Designing a nanobody against a nucleoside diphosphate kinase regulator

The site on this nucleoside diphosphate kinase regulator from Verrucomicrobiota poses a problem of mixed chemistry. Its strands, loops and helices place aliphatic and aromatic side chains close to acids and arginines. A binder has to cover nonpolar surface while leaving charged groups either paired or in water.

The target sequence is: MNAADHMELSCVIAALGRLTERGRTELAALRTELERAEIVAPDEVPSDVITMNSRAELVDLDSNERMEFTLVFPREADIEEGRISVLAPLGTAMLGYHVGDEFEWVVPYGRRRLRVAAVRFQPEAALRAAA

The starting nanobody is: EVQLVESGGGLVEAGGSLRLSCVASGLTFRGYDLAWFRQVPGQEREFVSHIQRFFNPTYYADSVKGRFTISRDNAKNAMYLQMNELKPDDTAVYYCAAIRDDGSSPDDPEDVDFWGQGTQVTVSS

Predicted starting complex, target first:
Amino acid sequence: MNAADHMELSCVIAALGRLTERGRTELAALRTELERAEIVAPDEVPSDVITMNSRAELVDLDSNERMEFTLVFPREADIEEGRISVLAPLGTAMLGYHVGDEFEWVVPYGRRRLRVAAVRFQPEAALRAAA
Amino acid sequence: EVQLVESGGGLVEAGGSLRLSCVASGLTFRGYDLAWFRQVPGQEREFVSHIQRFFNPTYYADSVKGRFTISRDNAKNAMYLQMNELKPDDTAVYYCAAIRDDGSSPDDPEDVDFWGQGTQVTVSS
Repeated sequence: MNAADHMELSCVIAALGRLTERGRTELAALRTELERAEIVAPDEVPSDVITMNSRAELVDLDSNERMEFTLVFPREADIEEGRISVLAPLGTAMLGYHVGDEFEWVVPYGRRRLRVAAVRFQPEAALRAAA
Repeated sequence: EVQLVESGGGLVEAGGSLRLSCVASGLTFRGYDLAWFRQVPGQEREFVSHIQRFFNPTYYADSVKGRFTISRDNAKNAMYLQMNELKPDDTAVYYCAAIRDDGSSPDDPEDVDFWGQGTQVTVSS
């Protein structure tokens, strides 16, 4: 995770402390991920990792259905355009995984297994290409 | 404004089938978890089925599992309930429901943000 995104997520966490109890639970999970995250220079981020503002394709391993999401900060969320907030359950779950990784998405009556099929756009990789 | 309009209810003999539809205006179903509830007069609304907005995971009350199938068509802004092997106990008013909060428990009517007007299903013995 790059330092700018780590700082902005930390600010989002601080600003959201007045949210509902569910919001505080999501905040705790995201805070834990930030505390574990390795902060690297943007040019050292692996190109196949889902980072903030990355566009990724996920596969539901139970249904084989595919969906593409852009992972965004909460103010930029727009589900119609496929922009999912990092604070939404799926957004929090997908942050930081590599192409080919599998992870669980918690749903009301259980857990679904998802796989990262592709990272179609990663801001850090795009900046390296432009250099 | 927001309107959810159910259709497809009616009278059917036990063992028969019906297909309910719900079409929305004033909101886009793609961004919502969707559910069917039903209500018999004098009782609370009972959860029937739920379909989530991402990857379309589906869930059913035990009383309808294997007989009912929920589906959605985001392009038509519609949700459906295929009801097979209907029993007199399935007689109720069926309500379309839309739920804004991702990950909310779909079996609690208090978590529903928008309700339809309901459509009557009557199963004769």

All structures and binding outcomes here come from prediction, and none has been measured. Numbering runs sequentially along each chain and follows no antibody scheme. Mutations are always in the binder, and each variant is compared with the parent sequence, the best design up to that point.

1. What does Gln52Asp/Asp107Thr do, adding an acid to CDR2 and removing one from CDR3? The variant is expected to be a weaker binder. In the parent, the binder's Gln52 rests against the target's Val107, and its Asp107 only grazes the target's Tyr109. The variant cannot be placed reliably, so its contacts are unknown. A carboxylate beside valine may lose water without gaining a partner, though either mutation could be responsible.

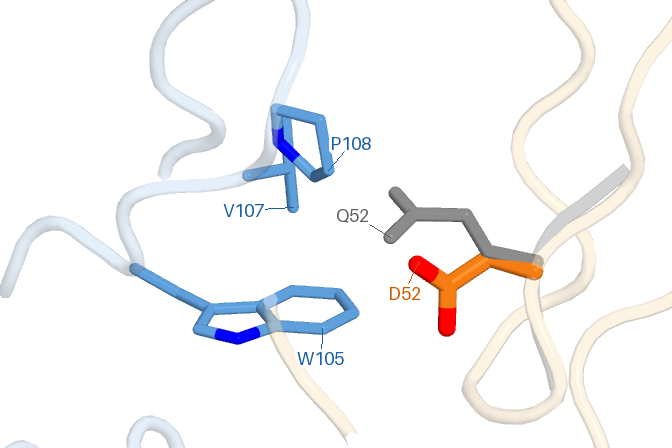
Gln52Asp beside the target's Trp105, Val107 and Pro108, with the old side chain in gray, the new one in orange and target residues in blue. Each close-up shows one of several predicted models, with close polar atoms joined by dashes; the text goes by what most predictions agree on, which may be fewer bonds.

2. How does CDR2 respond to Phe55Tyr/Tyr59Arg? The pair is predicted to be strongly deleterious. The binder's Phe55 lies among the target's Leu58, Asp60, Glu65, Arg66, Met67, Phe69, Trp105 and Leu114, while its Tyr59 meets the target's Tyr109. No dependable binding mode emerges for the variant. The added hydroxyl may not fit such close surroundings, and arginine also removes an aromatic pairing.

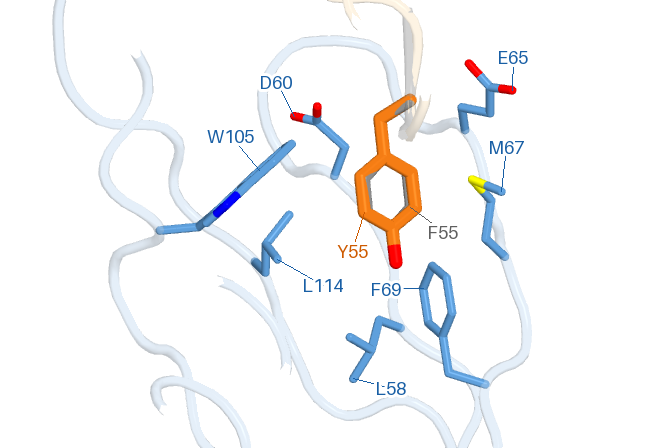
Phe55Tyr, with the variant laid onto the parent's pose, near the target's Leu58, Met67, Phe69 and Trp105.

3. What happens when Phe55Met/Pro57Gly makes CDR2 more flexible? Affinity is expected to fall sharply, and the complex becomes too uncertain to interpret. Methionine is nonpolar but lacks the flat ring that the binder's Phe55 sets against the target's Phe69 and Trp105. Glycine removes a proline that touches the target's Arg112 and restricts the loop's backbone. Both losses could matter.

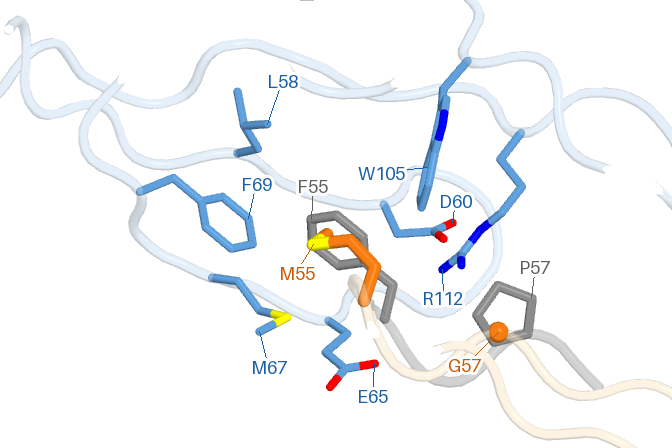
Phe55Met/Pro57Gly near the target's Met67, Phe69, Trp105 and Arg112.

4. What comes of changing neighboring rings with Phe54Tyr/Phe55Ile? This is expected to be a much weaker binder. The parent's Phe54 sits in a nonpolar pocket formed by the target's Met67, Phe69, Ile79, Ile84, Leu90 and Trp105, which offers little to a hydroxyl. Branched isoleucine also differs in shape from the ring at binder position 55. Poor fit is plausible at either place, but the variant has no trustworthy pose to examine.

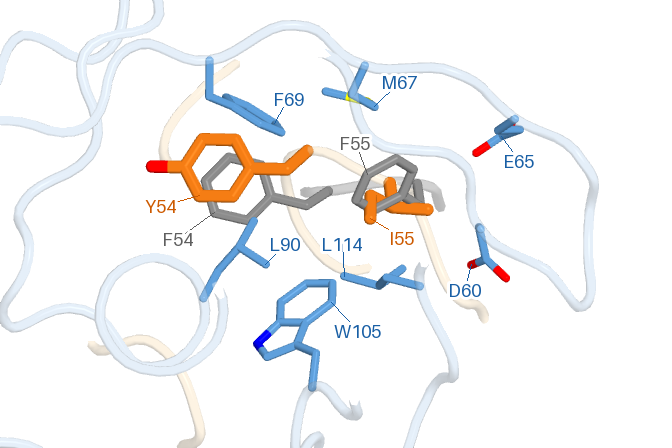
Phe54Tyr/Phe55Ile among the target's Met67, Phe69, Leu90 and Trp105.

5. How does Gln52Leu/Pro106His fare, with one mutation in CDR2 and one in CDR3? It is expected to enhance affinity, and becomes the parent sequence. Where glutamine met only the target's Val107, the binder's Leu52 also reaches Trp105 and Pro108. Its His106 keeps proline's contact with the target's Pro108 but gives up Tyr109. The binder's His50 and Asp107 now settle against the target's Pro108 and Tyr109, respectively. Leucine seems well matched to this nonpolar patch, although its effect cannot be separated from histidine's.

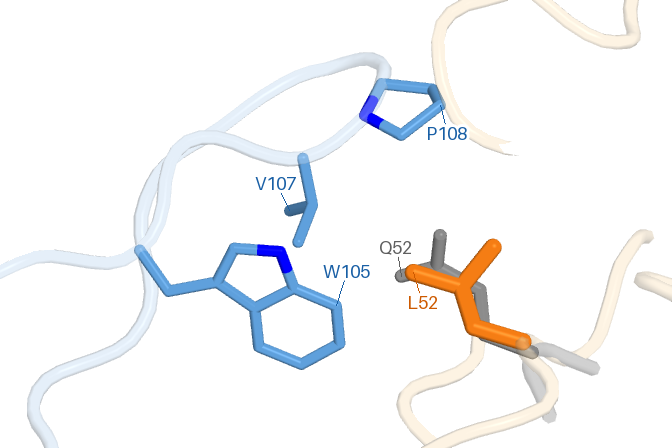
Gln52Leu beside the target's Trp105, Val107 and Pro108.

6. What is the effect of Pro57Glu/His106Leu, which puts an acid in CDR2? The prediction is strongly deleterious. The binder's Glu57 forms a salt bridge with the target's Arg112 but loses the contact with Trp105 that proline makes in this parent. Its Leu106 meets the target's Pro108, as histidine did. An exposed ion pair often contributes little, and may not make up for losing proline's control of the loop.

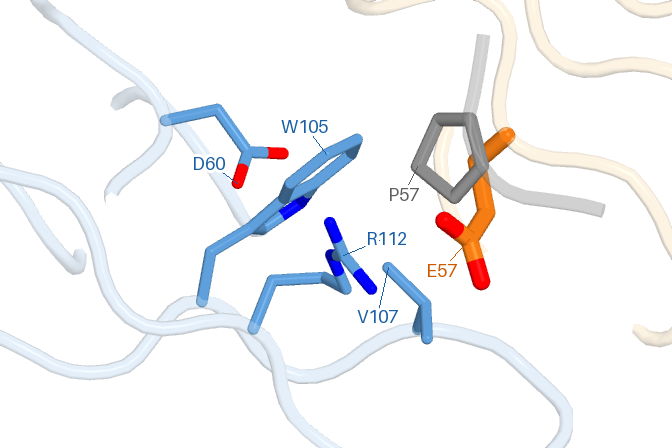
Pro57Glu near the target's Asp60, Trp105, Val107 and Arg112.

7. What about the uncharged pair Pro57Asn/Ser105Thr? These mutations are expected to reduce affinity. The binder's Asn57 stays against the target's Arg112 but leaves Trp105. Its Ser105 only skims the target's Pro108 and Tyr109, and threonine skims just Pro108. Glycine, glutamate and asparagine at binder position 57 all appear in less favorable variants, which suggests a role for proline's rigidity, though none is tested alone.

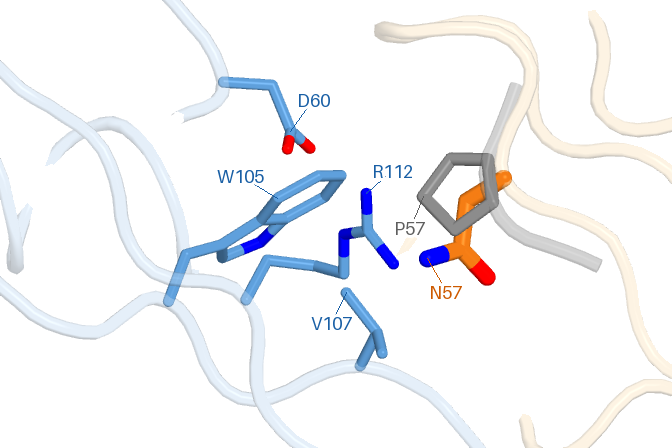
Pro57Asn near the target's Trp105, Val107 and Arg112.

8. What follows when Arg53Trp/Asp101Trp replaces charges in CDR2 and CDR3 with large rings? A much weaker binder is expected. The binder's Arg53 only brushes the target's Met67, whereas Trp53 lies against Met67 and Ile79. Its Asp101 forms a salt bridge with the target's Arg22, despite the like charge of Glu26 nearby; Trp101 instead meets Ile79, Ala88, Leu90 and Trp105. The binder's Leu52 and Asp102 also lose the target's Pro108 and Pro89, respectively. The bulk may disturb the existing fit while sacrificing a useful charge pair.

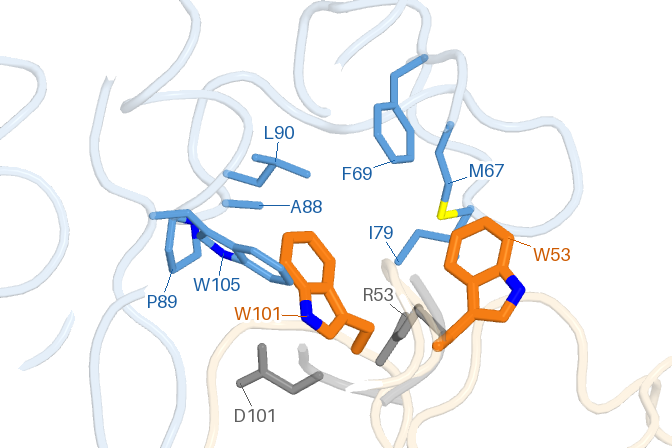
Arg53Trp/Asp101Trp, with the parent laid onto the new pose, near the target's Met67, Ile79, Ala88, Leu90 and Trp105.

9. Where does Phe54Arg/Asp101Val lead, adding a positive charge and removing a negative one? It is expected to reduce affinity greatly. The nanobody adopts a different pose, with its Arg54 outside the nonpolar pocket, forming a salt bridge to the target's Glu33 and hydrogen bonds to the backbone of Thr92, Ala93 and Leu95. The binder's Val101 cannot pair with the target's Arg22 and lies by Glu102, Phe103 and Glu104. These new contacts probably reflect displacement from a site poorly suited to arginine.

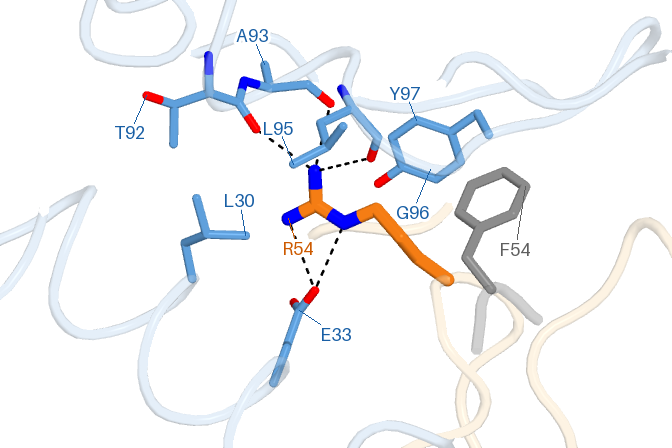
Phe54Arg, with the parent laid onto the new pose, near the target's Glu33, Thr92, Ala93 and Leu95.

10. How do Tyr59Lys/Gly103Ser in CDR2 and CDR3 affect the design? Together they are predicted to be deleterious. The binder's Lys59 still touches the target's Tyr109, but the hydrogen bond from the binder's Asp107 to that tyrosine disappears. Its Ser103 grazes the target's Glu26 and Pro89, where glycine grazed only Pro89. The cost could lie in a poorer arrangement around Tyr109 or in the loss of glycine's backbone freedom.

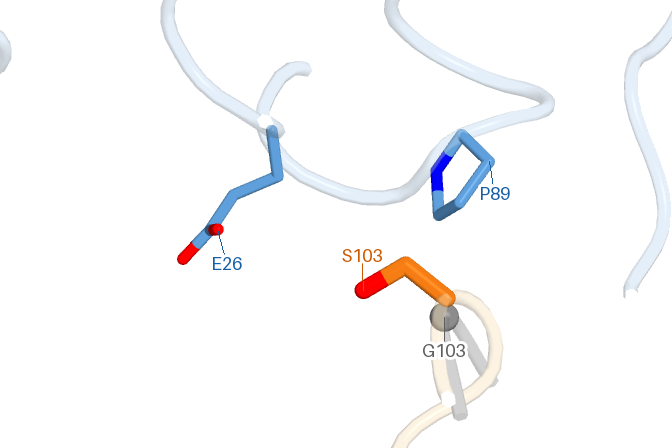
Gly103Ser near the target's Glu26 and Pro89.

11. What does Phe54Ser/Asp102Met bring, shrinking a CDR2 side chain and lengthening one in CDR3? The variant is expected to be a far weaker binder, and its position on the target is unresolved. Serine is too small and polar to fill the pocket occupied by the binder's Phe54, which is the likelier explanation. Little can be learned about methionine as a replacement for the binder's Asp102, which lies against the target's Pro89.

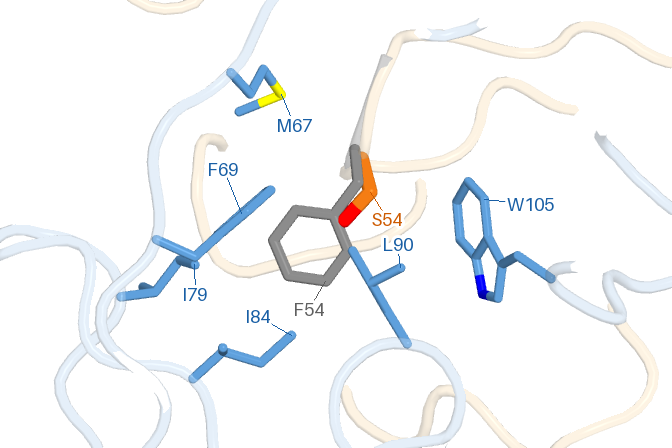
Phe54Ser, with the variant laid onto the parent's pose, among the target's Met67, Phe69, Ile79, Ile84, Leu90 and Trp105.

12. What results from placing rings in CDR1 and CDR3 with Thr28His/Asp102Phe? The combination is predicted to be beneficial and is carried forward. The binder's His28 preserves threonine's contact and hydrogen bond with the target's Glu80. Its Phe102 extends beyond the target's Pro89 to Ile79 and Ala88. Covering these nonpolar residues with a ring in place of an acid is a reasonable explanation, though histidine may also contribute.

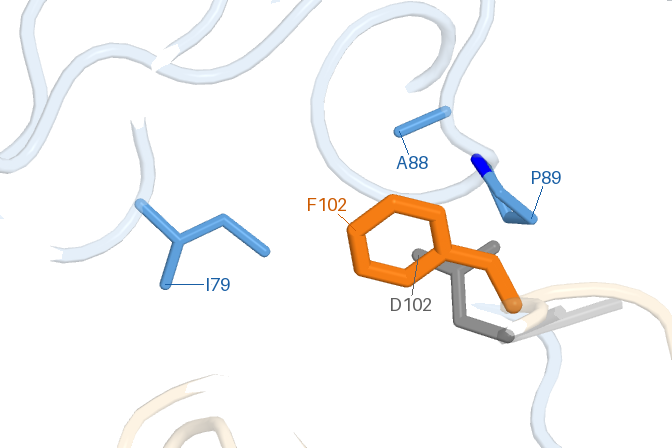
Asp102Phe beside the target's Ile79, Ala88 and Pro89.

13. How does CDR2 take Leu52Glu/Phe55Leu? A large drop in affinity is expected, and no convincing complex is found. Glutamate puts a charge where the binder's Leu52 meets the target's Trp105, Val107 and Pro108, echoing the aspartate in variant 1. Leucine at binder position 55 remains hydrophobic but may not fill the space that phenylalanine does. Either change could account for the result.

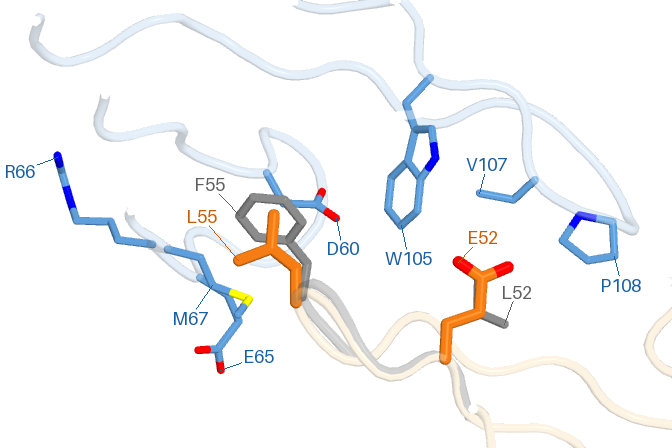
Leu52Glu/Phe55Leu, with the variant laid onto the parent's pose, near the target's Met67, Trp105, Val107 and Pro108.

14. What does Gly31Ala/Ser105His do in CDR1 and CDR3? This is expected to be a stronger binder, and it becomes the parent sequence. The binder's Ala31 sets a methyl group against the target's Ile79, which glycine hardly reached, and its Arg30 gains contact with the target's Glu80. Neither serine nor histidine at binder position 105 touches the target consistently. A closer fit of CDR1 may explain the gain, while the contacts reveal no role for histidine.

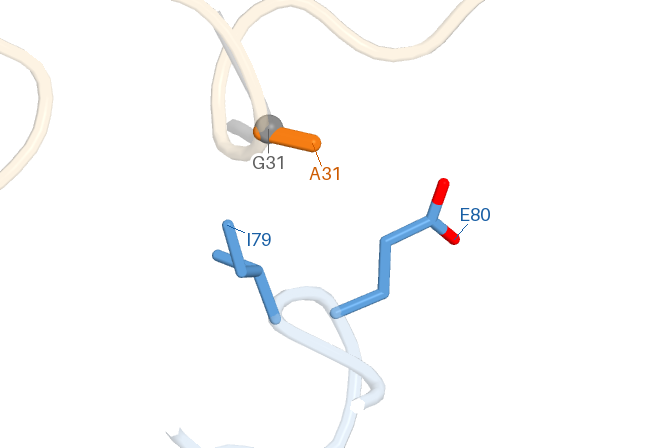
Gly31Ala beside the target's Ile79 and Glu80.

15. What happens with the smaller side chains of Arg30Ser/Phe102Ile? They are expected to reduce affinity. The binder's Ser30 gives up arginine's contact with the target's Glu80 and only brushes Ile79. Its Ile102 keeps the target's Ala88 and Pro89 but no longer reaches Ile79. Shorter reach at either position may leave this target loop less well covered.

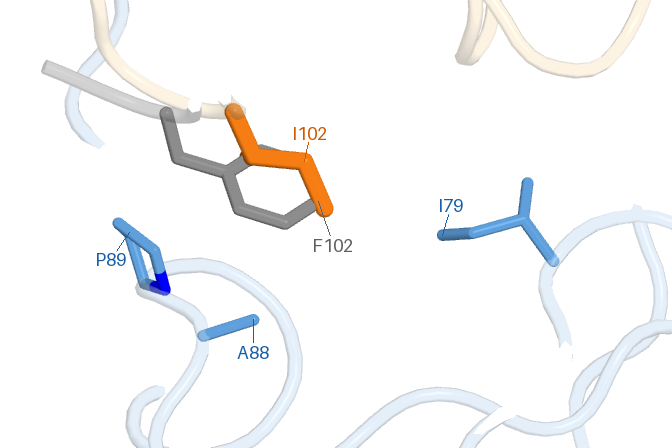
Phe102Ile beside the target's Ile79, Ala88 and Pro89.

The best design is variant 14, which carries Thr28His/Gly31Ala/Gln52Leu/Asp102Phe/Ser105His/Pro106His. It is expected to be a much stronger binder than the starting nanobody, and its interface is modelled with confidence.

Its sequence is: EVQLVESGGGLVEAGGSLRLSCVASGLHFRAYDLAWFRQVPGQEREFVSHILRFFNPTYYADSVKGRFTISRDNAKNAMYLQMNELKPDDTAVYYCAAIRDFGSHHDDPEDVDFWGQGTQVTVSS

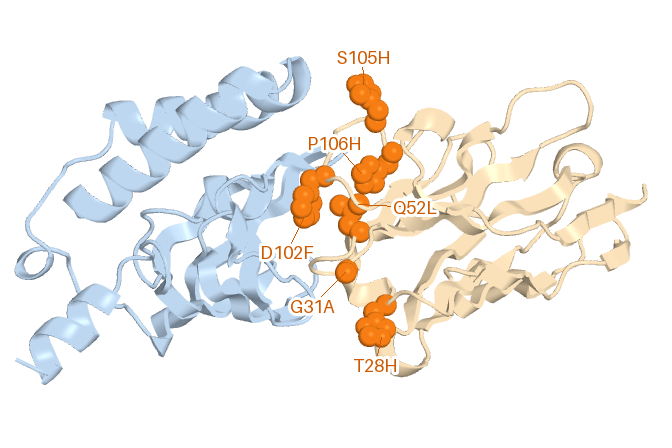
The final complex, with the target in pale blue, the binder in pale orange and side chains that differ from the start as orange spheres.

What does this target want from a binder? The predictions favor phenylalanine at binder positions 54 and 55, whose rings share the target's Met67, Phe69 and Trp105 and appear to carry the interface. Around them, they favor nonpolar side chains of suitable size: leucine at 52 against the target's Val107 and Pro108, alanine at 31 against Ile79, and phenylalanine at 102 across Ile79, Ala88 and Pro89.

Toward the edges, the favored design places His28 and Arg30 at the target's Glu80, Pro57 at Arg112, His50 and His106 at Pro108, and Tyr59 and Asp107 at Tyr109. The predictions argue against acids at binder position 52, replacing Phe54, Phe55 or Pro57, and trading Arg53 and Asp101 for bulky rings. Because every variant combines two mutations, these preferences are inferred from patterns, and a new salt bridge or a larger hydrophobic group is not by itself enough to improve predicted binding.